# Editing a nanobody against a Geomicrobium acetyltransferase

The target, a GNAT family acetyltransferase (or one domain of it) from an unclassified Geomicrobium: MVLLSLADPDQGKIQTYGASGYVYVLERGGAIVGVYVLMAQADNQVEVMNVAVDERFQGQGLGTQLVKHAIAEARRMKFAQIMIKTGSTGVAQLYVYQKCGFRMAHIVHDHFINEYEQPIFENGIQLRDQVVLVQSL

The starting nanobody: QVQLVESGGGLVQAGGSLRLSCTASGRTGGINAMAWFRQAPGKEREFLATVRLINGKTYYMDSVKGRFTISRDKGKNTVYLQMDSLKPEDTAVYYCTAFDSILEGRMYWGQGTQVTVSS

Here is the predicted structure of the unmutated complex.
Amino acid sequence: MVLLSLADPDQGKIQTYGASGYVYVLERGGAIVGVYVLMAQADNQVEVMNVAVDERFQGQGLGTQLVKHAIAEARRMKFAQIMIKTGSTGVAQLYVYQKCGFRMAHIVHDHFINEYEQPIFENGIQLRDQVVLVQSL
Amino acid sequence: QVQLVESGGGLVQAGGSLRLSCTASGRTGGINAMAWFRQAPGKEREFLATVRLINGKTYYMDSVKGRFTISRDKGKNTVYLQMDSLKPEDTAVYYCTAFDSILEGRMYWGQGTQVTVSS
């Protein structure tokens, strides 16, 4: 099933994969310029995954629009809580998510050390910890 | 910047097989997933399959499940799409994508590789 909505609601598109995952795309001029995934979790929760904007369309607030759209979709689908995860060194992502109403809930220490084969660096800091943010719906 | 290069496309008879590959280069440390899309002439681009790089978990659209297999080369930023039992309706330009939702919230597209399945 394909649902259409976003900042230009006649242009959005939804593709689903798997029993619990939904891919949402933002189209402009026939090109896919943004994406996020909703993945249903236990206890009537949903996780927003893979929020991404085409690198050519950065700086236009599309990431914030995708996150806001995901919150609205999760509410429409009657989930009780929405969750998003990001690296502790991702100050821009932490800012956007909190501005969209997410609150930090807990830290998964050494997530990026334990789950990734290579060290990841952002702004001269080795990325080690994952921040989990939540919002009641 | 991340650059994606697809290869492996070509002409094949119905019932045949092809294996596509896609290699990511550049600032790849934040890439957490890679995927394949396709676009047939006159149709919208459609998602086919994705693989998470962290654990190798895969997801497929029902239209290709059982015929297509996405996989990755552990330790490299390369993903493959093995396409078996090809049909003329699989004719399309196949695009690789990469998602960097860890560091930058960016997605990247390859230039595409043509697959043509003759009847």

The site centers on target strands containing I32 to V35 and M49 to D54. The binder's CDR3 runs alongside, pairing backbones with target V53 and E55, and reaches toward F112, Y116 and I120. CDR2 meets target M39, M49 and E115, while framework residues cover target I32.

Every structure and effect on binding here comes from computational prediction, not measurement. Numbering is sequential along each chain, with no antibody scheme. The starting nanobody is the first lead.

## I54R

What does I54R do in CDR2?

It is predicted to be neutral. Arginine keeps isoleucine's contacts with target E115 and Y116 and adds a salt bridge to E115. Exposed charge pairs often gain little because water competes for both partners, which may apply here. The lead is unchanged.

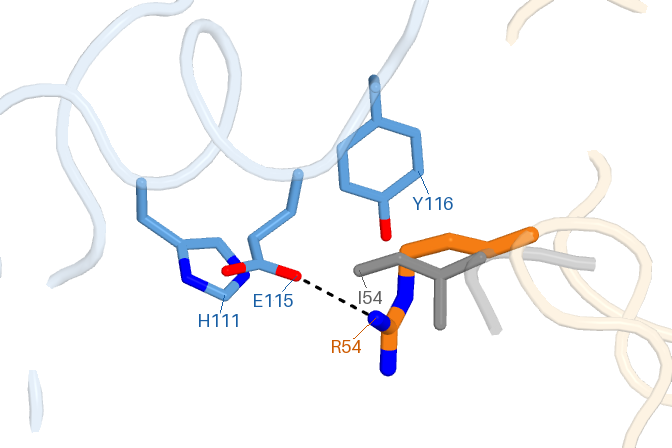
I54R beside target H111, E115 and Y116, with the old side chain gray, the new one orange and target residues blue. Only one of the repeated predictions is pictured each time, with dashes for its possible hydrogen bonds; the description keeps to bonds found in a majority of the models.

## I54A

How does I54A, a truncation at the same position, fare?

The modelled interaction is about as strong as before. Alanine still touches target Y116 but no longer reaches E115, suggesting that bulk here contributes little. The edit is set aside.

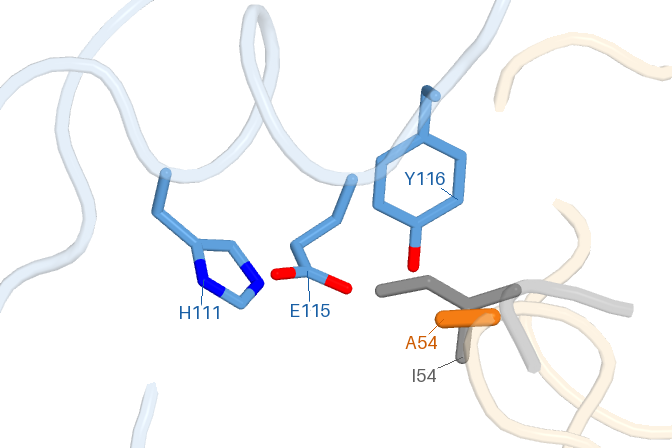
I54A with target H111, E115 and Y116.

## S101T

What follows from S101T in CDR3?

The modelled interaction gets stronger, making this variant the current lead. Threonine lies against target N50, as serine does. Nearby, binder I102 gains contact with target I120, while binder N32 loses its hydrogen bond to N50. The branched side chain may steady the loop and seat I102 better.

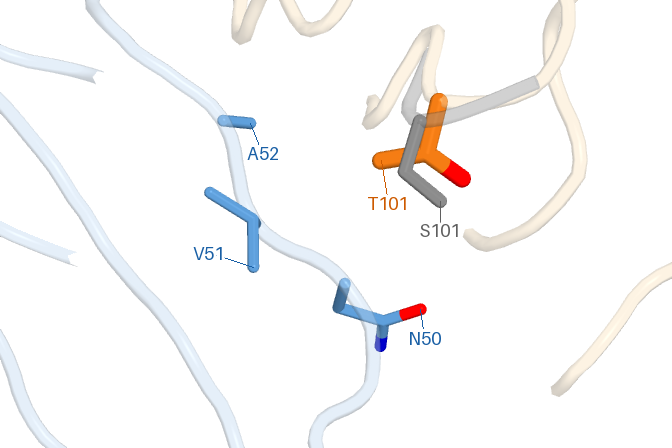
S101T near target N50, V51 and A52.

## N32Q+R52K+Y108L

What happens with N32Q+R52K+Y108L, one edit in each CDR?

The combination is predicted to be deleterious and is dropped. Binder positions 32 and 52 only graze the target before and after, and leucine replaces tyrosine against target E55. Binder R106 trades contact with target Q58 for a salt bridge to E55, and W109 shifts its hydrogen bond from the target I32 backbone to D54. These mixed changes do not single out a cause.

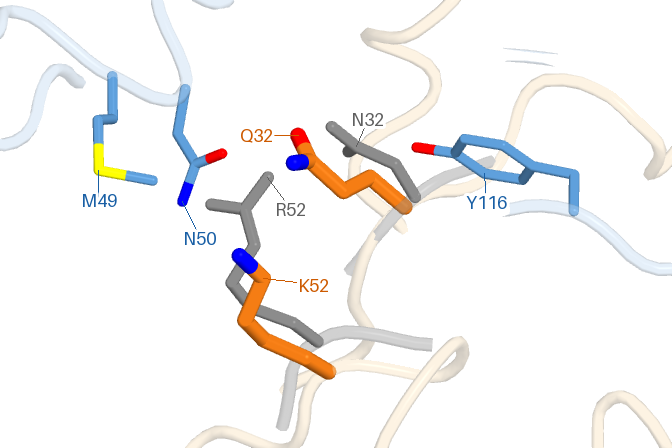
R52K and N32Q with target M49, N50 and Y116.

## G105N

How does the interface respond to G105N in CDR3?

This edit is predicted to be beneficial and joins the current lead. Asparagine preserves glycine's backbone pairing with target V53 and adds hydrogen bonds to target Q93 and the V51 backbone. Binder R106 also gains a hydrogen bond to target Q58. The amide probably satisfies polar groups that glycine cannot reach.

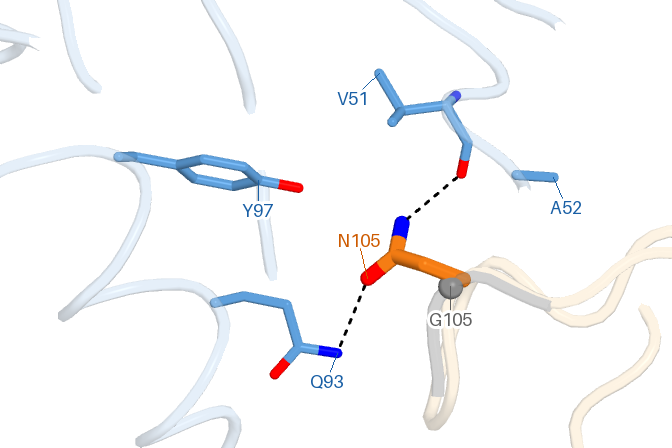
G105N among target V51, A52, Q93 and Y97.

## Y59F+M107D+Y108S

What comes of Y59F+M107D+Y108S, spanning CDR2 and CDR3?

The modelled interaction gets much weaker, and the variant is discarded. No reliable bound arrangement emerges, so its contacts cannot be read. In the current lead, binder Y59 touches target Y17 and M39, Y108 touches E55, and M107 fills a largely nonpolar patch around G34, V35 and A52. Placing aspartate there, near the target's acidic D54 and E55, is plausibly costly, though this variant cannot separate the edits.

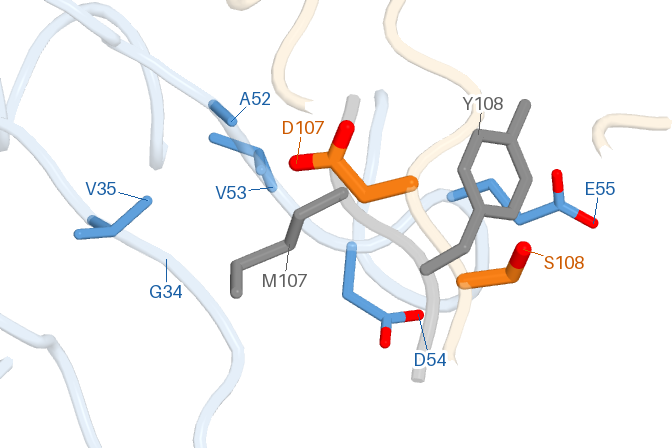
M107D and Y108S with target G34, V35 and A52 to E55.

## N105L

What is the effect of N105L, a nonpolar replacement of similar size?

Predicted binding weakens, so asparagine stays. Leucine keeps the backbone pairing with target V53 and touches V51 and Q93, but its side chain cannot hydrogen bond to them. Binder R106 also loses its bond to target Q58. This position appears to need polar chemistry more than filling.

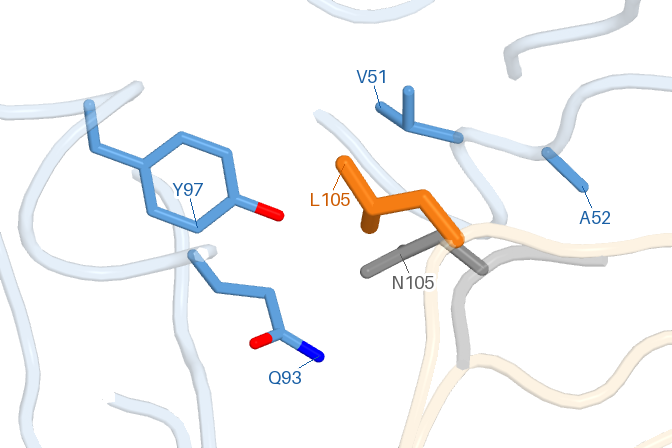
N105L among target V51, A52, Q93 and Y97.

## Y108K

Where does Y108K in CDR3 leave the design?

The edit is predicted to be deleterious and is not kept. Lysine retains tyrosine's contact with target E55 and forms a salt bridge to it. However, the hydrogen bonds from binder N105 to target Q93 and from R106 to Q58 disappear. The ring may help hold the loop in a way that a flexible chain does not.

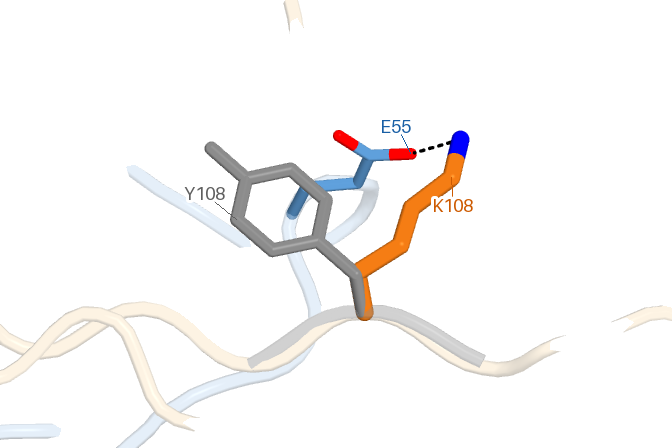
Y108K beside target E55.

## G29S+R52Y+I54A

What results from G29S+R52Y+I54A in CDR1 and CDR2?

The modelled interaction gets stronger, and all three edits enter the current lead. Binder R52 has no consistent contact, whereas tyrosine rests against target M49 and N50 and hydrogen bonds to N50. Serine 29 brushes target I120, which glycine does not, and alanine 54 maintains contact with target E115 and Y116. The tyrosine is a plausible contributor, since I54A alone is neutral in the starting design, but no variant isolates it.

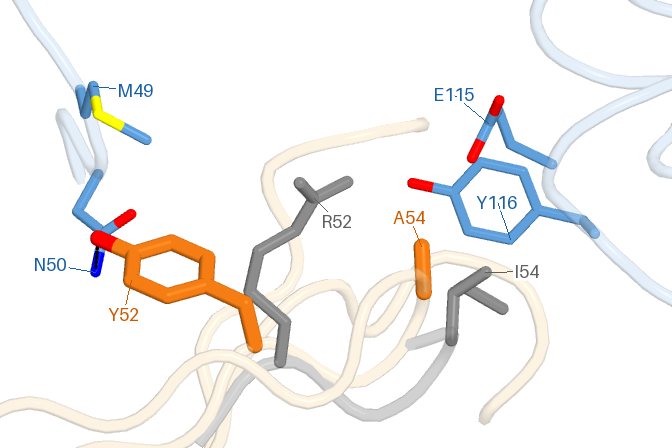
I54A and R52Y with target M49, N50, E115 and Y116.

## S29L+L103M+R106Y

How does S29L+L103M+R106Y, in CDR1 and CDR3, compare?

Predicted binding is far weaker, and the current lead stands. Binder residue 29 moves from brushing target I120 to touching Q118, and methionine 103 reproduces leucine's contacts. Tyrosine 106 stays against target E55 and Q58 but lacks arginine's hydrogen bond to Q58, and binder N105 loses its bond to target Q93. Those losses may contribute, but they hardly explain so large a drop.

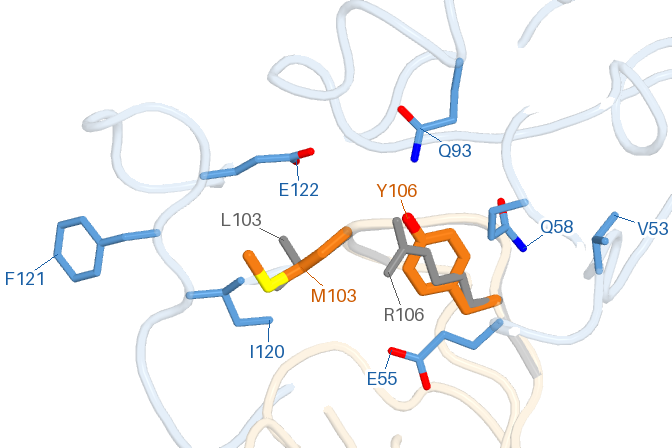
L103M and R106Y with target E55, Q58, Q93 and I120 to E122.

## I31L

What does I31L do in CDR1?

It is predicted to be neutral and is left out. Isoleucine has no lasting contact and leucine only skims target Y116, so the position seems peripheral.

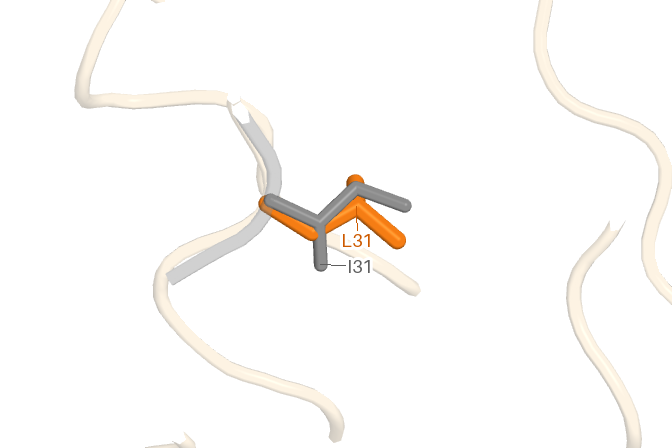
I31L, with no target residue near enough to be drawn.

## M107W

What happens with M107W in CDR3?

The modelled interaction gets weaker, so methionine remains. Tryptophan keeps the backbone pairing with target V53 and E55, but its packing shifts from V53 and D54 toward I32 and V33. Binder F37 loses contact with target I32, while binder T50 gains contact with target Y17. The rigid ring may crowd a patch that flexible methionine fits.

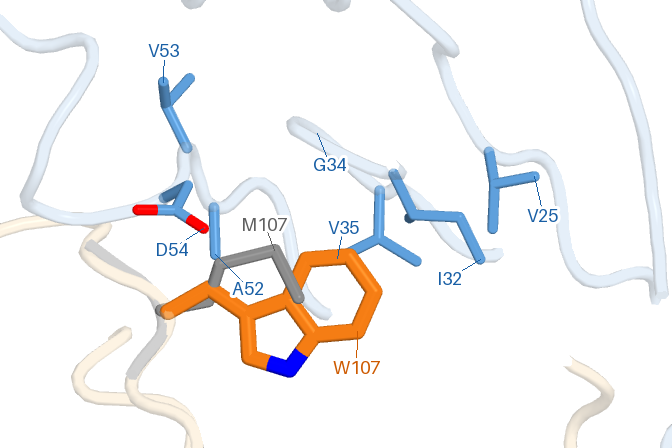
M107W among target V25, I32, G34, V35 and A52 to D54.

## Y108F

How does Y108F, which removes a hydroxyl in CDR3, fare?

Predicted binding holds level, and the current lead is retained. Phenylalanine meets target E55 just as tyrosine does. Set beside Y108K, this suggests that the ring matters more than the hydroxyl.

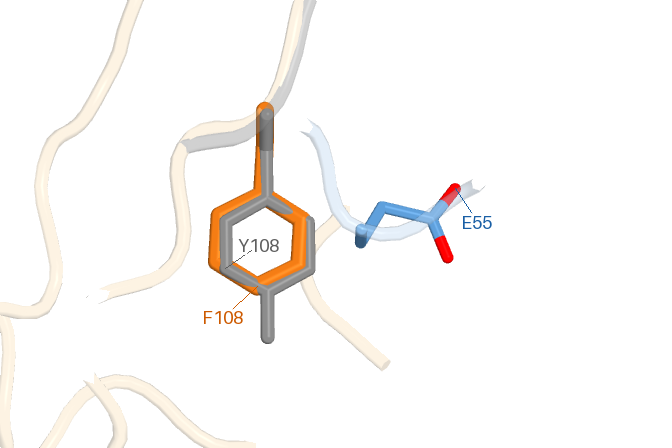
Y108F beside target E55.

## L103F

What follows from L103F in CDR3?

The edit is predicted to be neutral and is not adopted. Phenylalanine preserves leucine's backbone hydrogen bond to target Q93 and its contacts with I120 and E122, and also reaches F121. There seems to be room for a larger nonpolar group, but little reward.

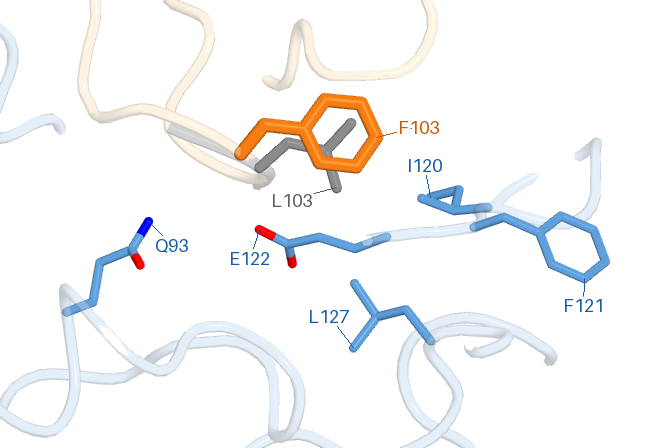
L103F with target Q93, I120, F121, E122 and L127.

## Y59F

What does Y59F in CDR2 do on its own?

The modelled interaction is essentially unchanged, so tyrosine stays. Phenylalanine keeps the contact with target M39 and adds one with Y17. This suggests that the failure of Y59F+M107D+Y108S stems from one or both CDR3 edits.

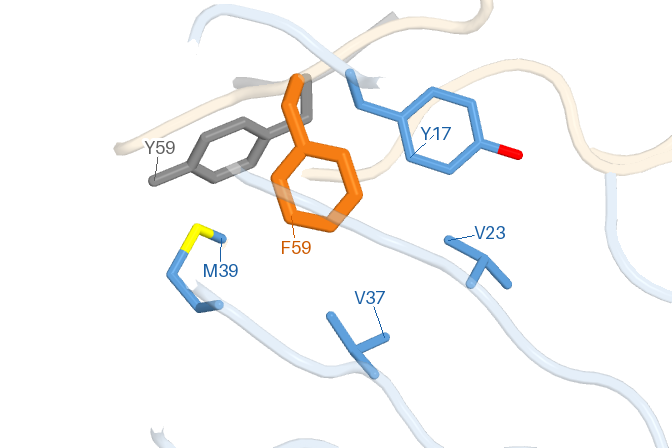
Y59F near target Y17, V23, V37 and M39.

## The overall best design

The best design carries G29S+R52Y+I54A+S101T+G105N: QVQLVESGGGLVQAGGSLRLSCTASGRTSGINAMAWFRQAPGKEREFLATVYLANGKTYYMDSVKGRFTISRDKGKNTVYLQMDSLKPEDTAVYYCTAFDTILENRMYWGQGTQVTVSS

Its interface is modelled with confidence, and its predicted binding is far stronger than the starting nanobody's.

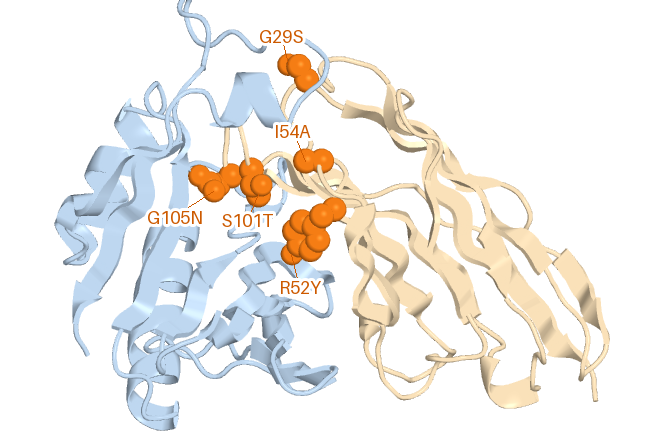
The final complex, with the target pale blue, the binder pale orange and side chains that differ from the start as orange spheres.

## What this target wants from a binder

The predictions favor a CDR3 that pairs its backbone with target V53 and E55. Along that loop they favor threonine at binder 101, a small polar amide at 105 for target V51 and Q93, a flexible nonpolar chain at 107 over target G34, V35 and A52, and an aromatic ring at 108 against target E55.

The best model also uses nonpolar binder residues 102 and 103 around target I120, R106 bonded to target Q58, and framework F37, R45 and W109 over target I32. Binder Y52 suits target M49 and N50, though its benefit is predicted only in combination. Binder positions 31, 54 and 59 tolerate the single edits tried.

The predictions argue against leucine at binder 105, tryptophan and probably aspartate at 107, and lysine at 108. New salt bridges to target E55 or E115 bring no predicted gain, and every variant that loses the hydrogen bond from binder N105 to target Q93 is predicted to bind more weakly.